An aspartate on one of the target's helices sits in the middle of this binding site, with leucines, a valine and several charged side chains nearby. The target is a HicA family toxin from Acidithiobacillus, and the binder is a nanobody. Every structure and every change in binding described here is computed, and none is measured.

Target sequence: MNKREKLLAKAQMGAELSYSEFQTLLTQQGWRYSGHEGSHAKWVSPAGTRLMIQDSKGKAKRYQVRLFLKSLDKEVL

Starting nanobody: QVQLQESGGGLVQAGGSLRLSCAASGSGTVFIKTGWYRQAPGKEREFVATIGILGTTNYADSVKGRFTISRDNAKNTVYLQMNSLKPEDTAVYYCAVAVRAYPRSPDDYDYWGQGTQVTVSS

This is the structural model for those sequences.
Amino acid sequence: MNKREKLLAKAQMGAELSYSEFQTLLTQQGWRYSGHEGSHAKWVSPAGTRLMIQDSKGKAKRYQVRLFLKSLDKEVL
Amino acid sequence: QVQLQESGGGLVQAGGSLRLSCAASGSGTVFIKTGWYRQAPGKEREFVATIGILGTTNYADSVKGRFTISRDNAKNTVYLQMNSLKPEDTAVYYCAVAVRAYPRSPDDYDYWGQGTQVTVSS
Repeated sequence: MNKREKLLAKAQMGAELSYSEFQTLLTQQGWRYSGHEGSHAKWVSPAGTRLMIQDSKGKAKRYQVRLFLKSLDKEVL
Repeated sequence: QVQLQESGGGLVQAGGSLRLSCAASGSGTVFIKTGWYRQAPGKEREFVATIGILGTTNYADSVKGRFTISRDNAKNTVYLQMNSLKPEDTAVYYCAVAVRAYPRSPDDYDYWGQGTQVTVSS
């Protein structure tokens, strides 16, 4: 299982990701950084879906990772 | 490497039912999306149904309410239950999986099965 597949599996299992790992995962899935609003970074999917993420003491917020996974599931094709 | 094997196709009368299976063998790779596609003679391959990494399902309008995609992770198998079949459902049905990135088109799927024929007679 390569590095890309390992991060996605880690997220799917609900394991805690570092903030850096979550940014890598978003990039691997074609999302782009689109700026900050306060402590929250805005990321946009290729389909235009917006997600706000934040660095929580070096960790990703679990509910934000789950919102990302739900977005992947809802995009057709 | 992942290998996909479809089964369950065949000849059925209109109004009947079939259950297609797509069995995956190979690595224990997480599938981002598994999909069923179909291609009738003289037509382009078209989307039928998908099931995503969290189990969310999506369907083409033409099959909603009649077809159900499901997954058995223990068997590494995805199913397509096809009810109330119509002659226009006649096609070769293919399963496909994406393992690397979210697919944006059929060309983005990493592995395809060989297809199974479904023929619905009137």

Residues are numbered sequentially along each chain, without an antibody numbering scheme. That aspartate is the target's Asp73, and the binder's CDR2 loop initially surrounds it with hydrogen bonds. CDR1 rests on the helix bearing target Glu5, Leu8 and Ala9, while CDR3 reaches target Gln29, Pro46 and Glu75. Each candidate carries binder mutations made on the best design so far and is compared with it.

Compared with the starting design, the binder carrying I32V shows no change in predicted affinity. Valine is a methyl group smaller than isoleucine, yet this CDR1 residue still rests on target Leu8, so the extra carbon seems dispensable. Ile32 stays.

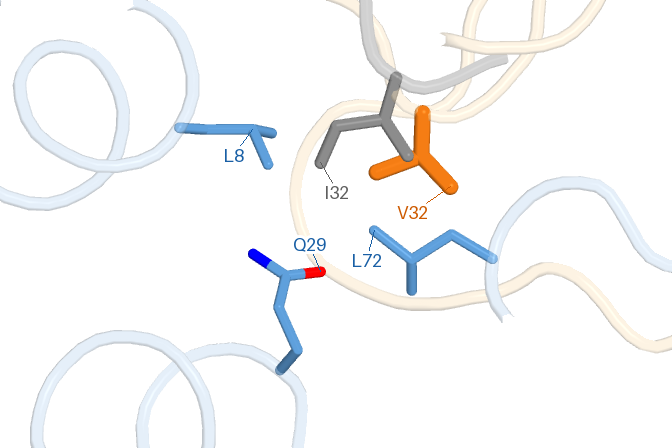
I32V near target Leu8, Gln29 and Leu72, with the old side chain gray, the new one orange and target residues blue. The close-ups each come from a single predicted structure, whose polar contacts are dashed; only those that persist from model to model count as bonds in the text.

If you make L54R+Y102W, predicted binding goes down. Binder Leu54 had lain against target Leu69, Lys70 and Asp73, and binder Tyr102, in CDR3, against Leu72 and Glu75. The model cannot place this candidate reliably. A charge beside Lys70 or a bulkier ring could be responsible, but the two cannot be separated, and both are dropped.

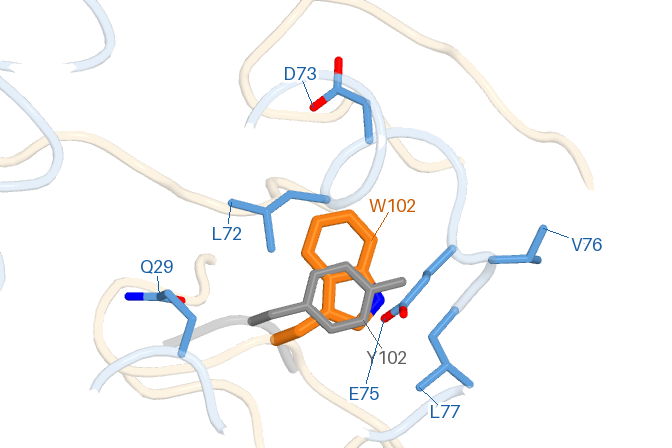
Y102W with target Gln29, Leu72, Asp73, Glu75, Val76 and Leu77.

For modelled binding, G28D is inconsequential. This CDR1 glycine has no consistent contact, and aspartate only grazes target Met1, apparently leaving its charge without a partner. Glycine remains.

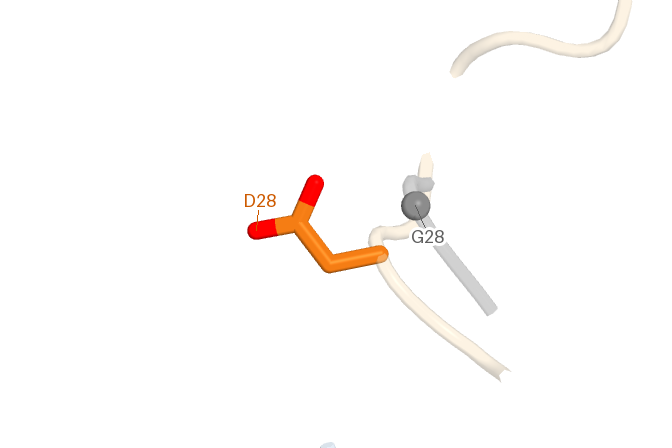
G28D, with no target residue near enough to draw.

Under T56I+N58F, the predicted interface becomes neither stronger nor weaker. Both CDR2 side chains give up hydrogen bonds to target Asp73. In exchange, both reach target Lys74, while keeping their contacts with Asp73 and Val76, respectively. Nonpolar contact may offset the lost bonds, and the pair is not kept.

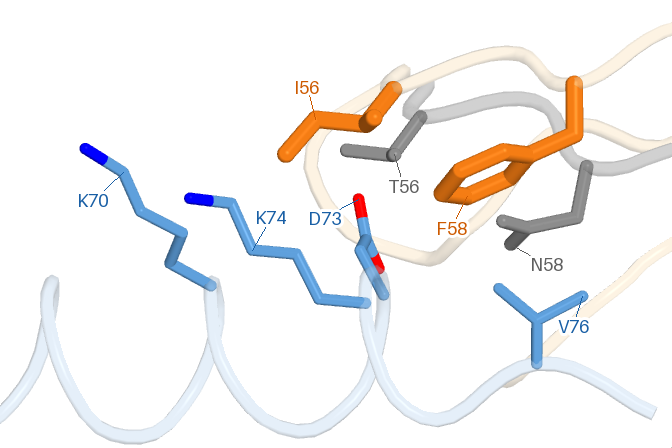
T56I+N58F with target Lys70, Asp73, Lys74 and Val76.

G55R is probably a neutral change, according to the model. An arginine near target Asp73 might look attractive, but no salt bridge forms. The position still bonds to Asp73 through its backbone, and neighbouring Leu54 stops packing there. Gly55 stays.

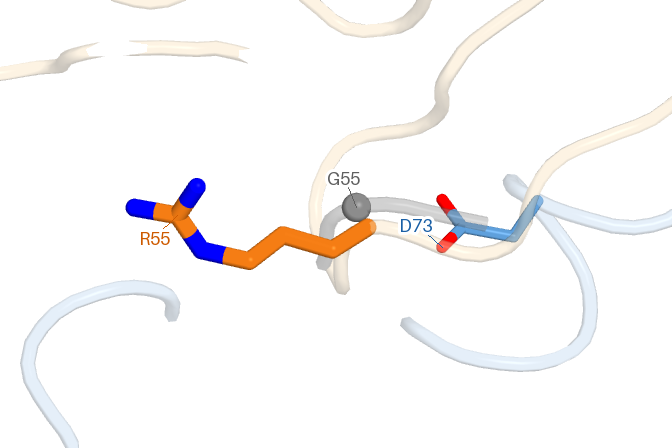
G55R beside target Asp73.

With R100Q, predicted binding holds steady. This CDR3 residue loses its backbone hydrogen bond to target Gln29 and merely brushes Arg4, Gln28 and Gln29. Removing a positive charge near target Arg4 might compensate, but there is no net gain, so arginine remains.

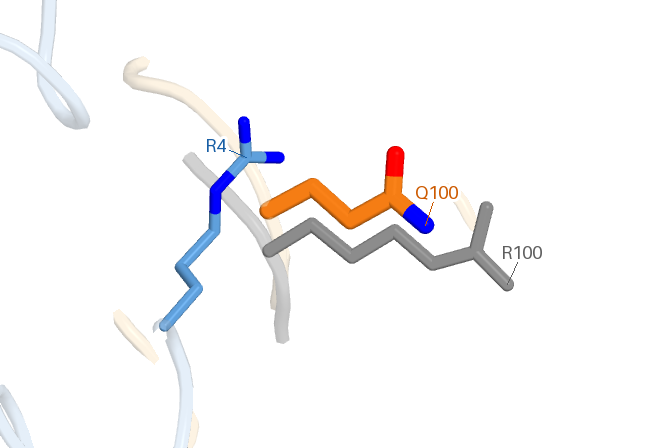
R100Q beside target Arg4.

Compared with the best design so far, the binder carrying L54M shows no change in expected affinity. Methionine, flexible and nonpolar, reproduces leucine's contacts with target Leu69, Lys70 and Asp73, including the backbone hydrogen bond. Binder Asn58 slips off target Val76 without evident cost. Leucine stays.

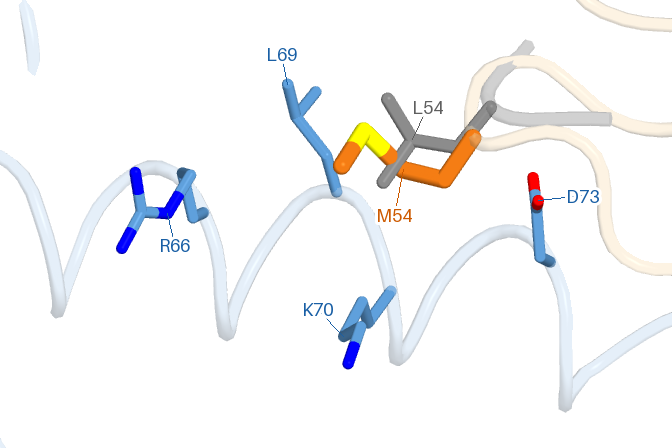
L54M with target Arg66, Leu69, Lys70 and Asp73.

If you make G52Y, computed binding stays put. Where this CDR2 glycine hardly reached target Asp73, the ring covers Asp73, Val76 and Leu77. However, the binder shifts, gaining some contacts while losing hydrogen bonds from its Lys33 to Glu75 and its Gly55 to Asp73. The changes seem to cancel, and the mutation is set aside.

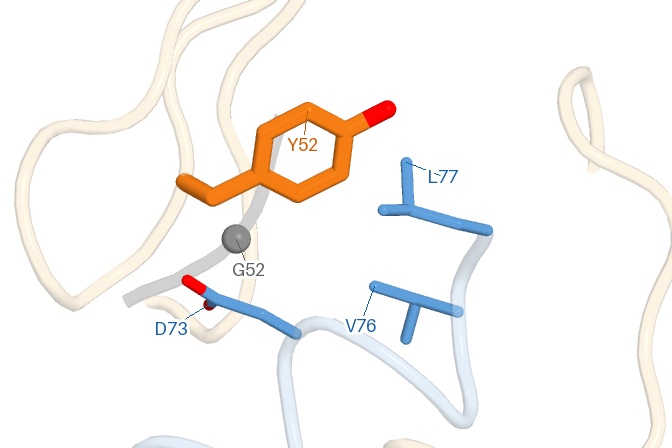
G52Y with target Asp73, Val76 and Leu77.

For predicted binding, L54F makes no real difference. Phenylalanine keeps leucine's partners, but the binder repositions. Its Val99 reaches target Arg4, for example, while its Ile53 loses hold of Leu8 and Gln12. Position 54 appears to accept various nonpolar shapes without rewarding bulk, so the starting design stands.

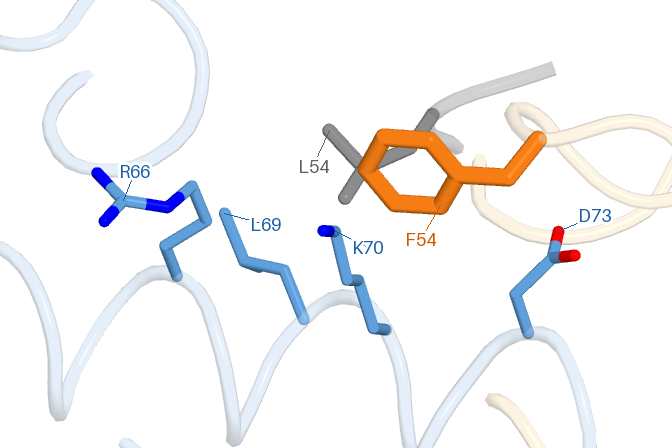
L54F with target Arg66, Leu69, Lys70 and Asp73.

Under R104Y, the modelled interface becomes stronger. The CDR3 arginine had touched target Pro46 and hydrogen-bonded to the backbone of Gln29. Tyrosine gives up that bond but lies against Pro46, Glu75 and Leu77, and binder Leu54 now also reaches target Arg66. A broad ring plausibly suits this partly nonpolar patch better than a flexible, charged chain. This becomes the best design so far.

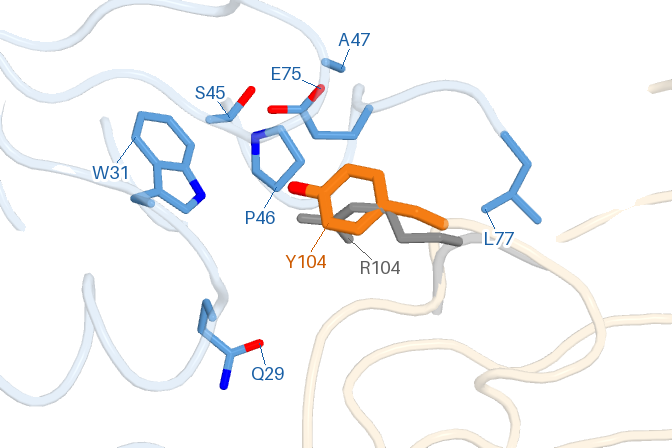
R104Y with target Gln29, Trp31, Pro46, Glu75 and Leu77.

L54P probably makes a far worse binder, by the model's estimate. Leucine had spanned target Arg66, Leu69, Lys70 and Asp73, and no dependable arrangement emerges with proline. Methionine and phenylalanine both preserved the backbone bond to Asp73. Proline has neither an amide hydrogen to donate nor their reach, which may explain the loss. Leu54 is retained.

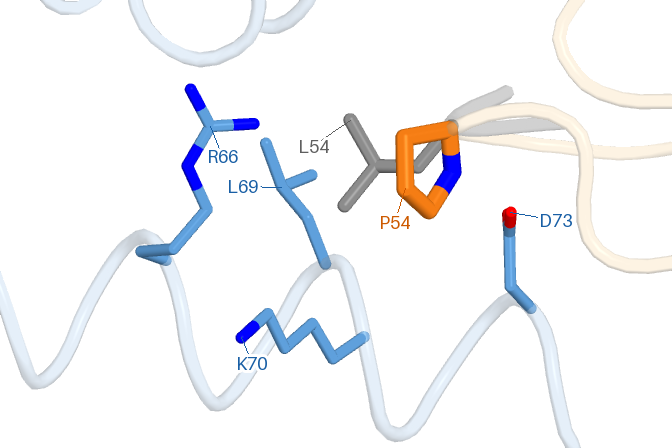
L54P laid onto the earlier design's pose, with target Arg66, Leu69, Lys70 and Asp73.

With V99Y, predicted binding improves. The CDR3 valine scarcely met target Leu8. Tyrosine lies along Arg4 and Glu5, hydrogen-bonds to Glu5, and bonds to Gln29 through its backbone. As the binder shifts, its Arg100 and Tyr102 lose their bonds to Gln29 and its Tyr104 leaves Pro46, while CDR1 gains contacts with Gln12, Gln29 and Val76. A long ring with a polar tip seems well matched to this charged helix face. Tyr99 is carried forward.

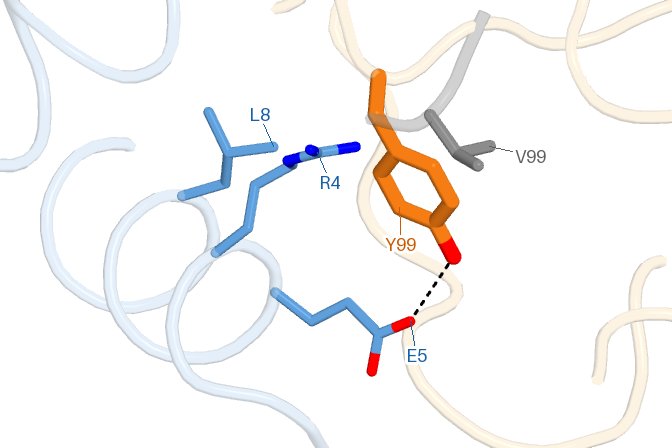
V99Y with target Arg4, Glu5 and Leu8.

Compared with the best design so far, the binder carrying I32V+T56P shows a gain in predicted affinity. Binder residue 32 moves from target Leu8 and Gln29 to Leu72. Pro56 keeps threonine's contacts with target Asp73 and Leu77 but forfeits both backbone and side-chain hydrogen bonds to Asp73. The contacts do not explain the gain, and this candidate alone cannot assign credit. Both mutations are kept.

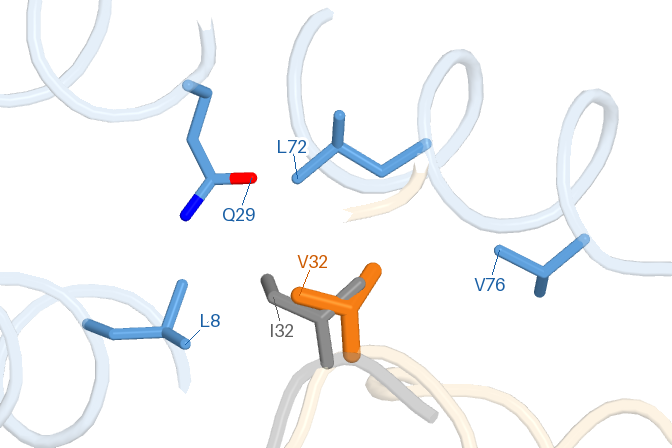
I32V with target Leu8, Gln29, Leu72 and Val76.

If you make P56T, predicted binding goes down. Hydrogen bonds to target Asp73 return at binder positions 55 and 56, but residue 56 leaves Leu77. Binder Gly28 also loses a backbone bond to Glu5, and binder Lys33 leaves Val76. Because Val32 is unchanged, this isolates a benefit of proline, perhaps from holding CDR2 in a favorable shape. Pro56 stays.

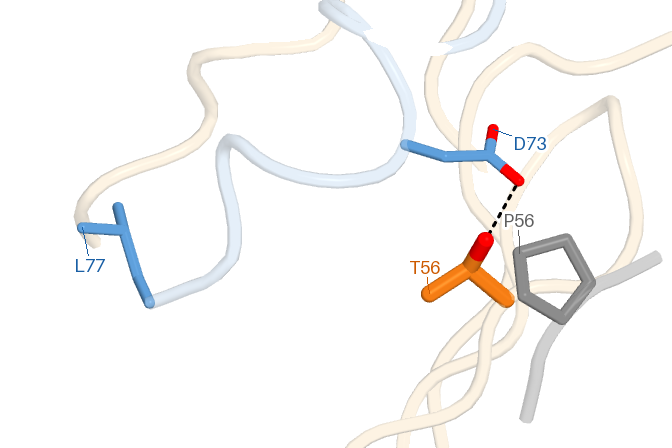
P56T with target Asp73 and Leu77.

For modelled binding, P56S is harmful. Serine bonds to target Asp73 as threonine does, and the same contacts with Leu77, Glu5 and Val76 disappear, along with that of binder Ile53 on Leu69. Extra hydrogen bonds around Asp73 apparently do not make up for the wider fit, so proline is retained.

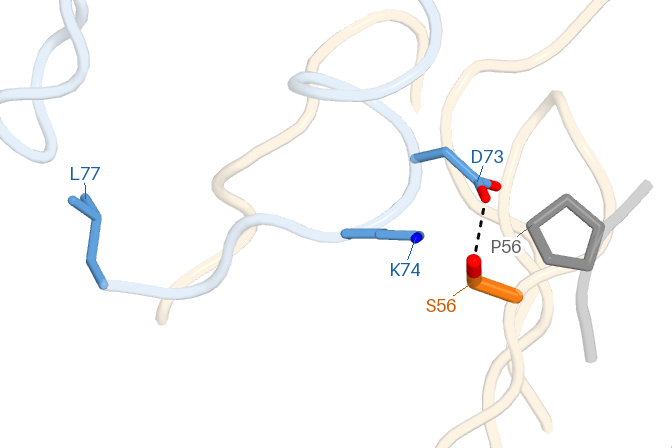
P56S with target Asp73, Lys74 and Leu77.

Under P56T+Y104R, the predicted interface becomes weaker. Threonine again gains bonds to target Asp73 while the Glu5 and Val76 contacts vanish, and arginine touches Leu77 where tyrosine lay on Glu75. P56T was unfavorable alone, so arginine's share is unclear. Neither mutation is kept.

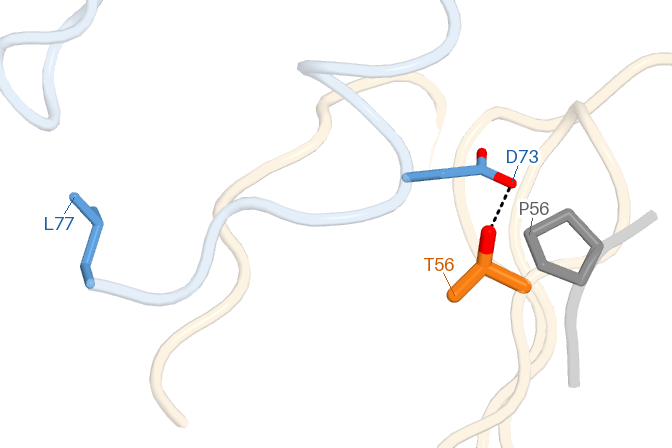
P56T with target Asp73 and Leu77.

The best design overall carries I32V+T56P+V99Y+R104Y. It is predicted to bind far better than the starting nanobody, though its modelled interface is only moderately certain.

Final nanobody: QVQLQESGGGLVQAGGSLRLSCAASGSGTVFVKTGWYRQAPGKEREFVATIGILGPTNYADSVKGRFTISRDNAKNTVYLQMNSLKPEDTAVYYCAVAYRAYPYSPDDYDYWGQGTQVTVSS

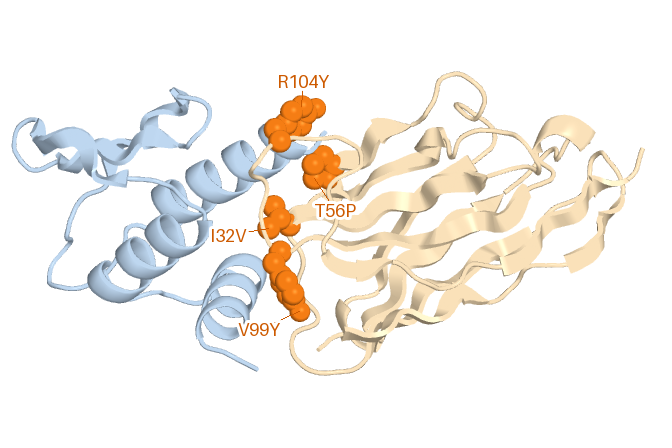
The whole final complex, with the target pale blue, the binder pale orange and side chains that differ from the start as orange spheres.

The predictions favor a binder whose CDR2 holds target Asp73 through backbone bonds from positions 53 and 54, with nonpolar side chains around it. Binder Ile53 covers target Leu8, Gln12 and Leu69. Position 54 suits leucine, methionine or phenylalanine against Leu69 and Lys70, and position 56 prefers proline against Asp73 and Leu77. In CDR3, tyrosines are favored at 99, bonding to target Glu5, and at 104, resting on Glu75 alongside binder Tyr102. In CDR1, Val30 and Val32 supply small nonpolar contacts, though valine at 32 has no demonstrated advantage over isoleucine.

The predictions argue against proline at 54, serine or threonine in place of Pro56, and the L54R+Y102W pair. Added charge at 28 or 55 and added bulk at 52 bring no computed benefit, and more hydrogen bonds to Asp73 are not worth pursuing at the expense of the surrounding fit.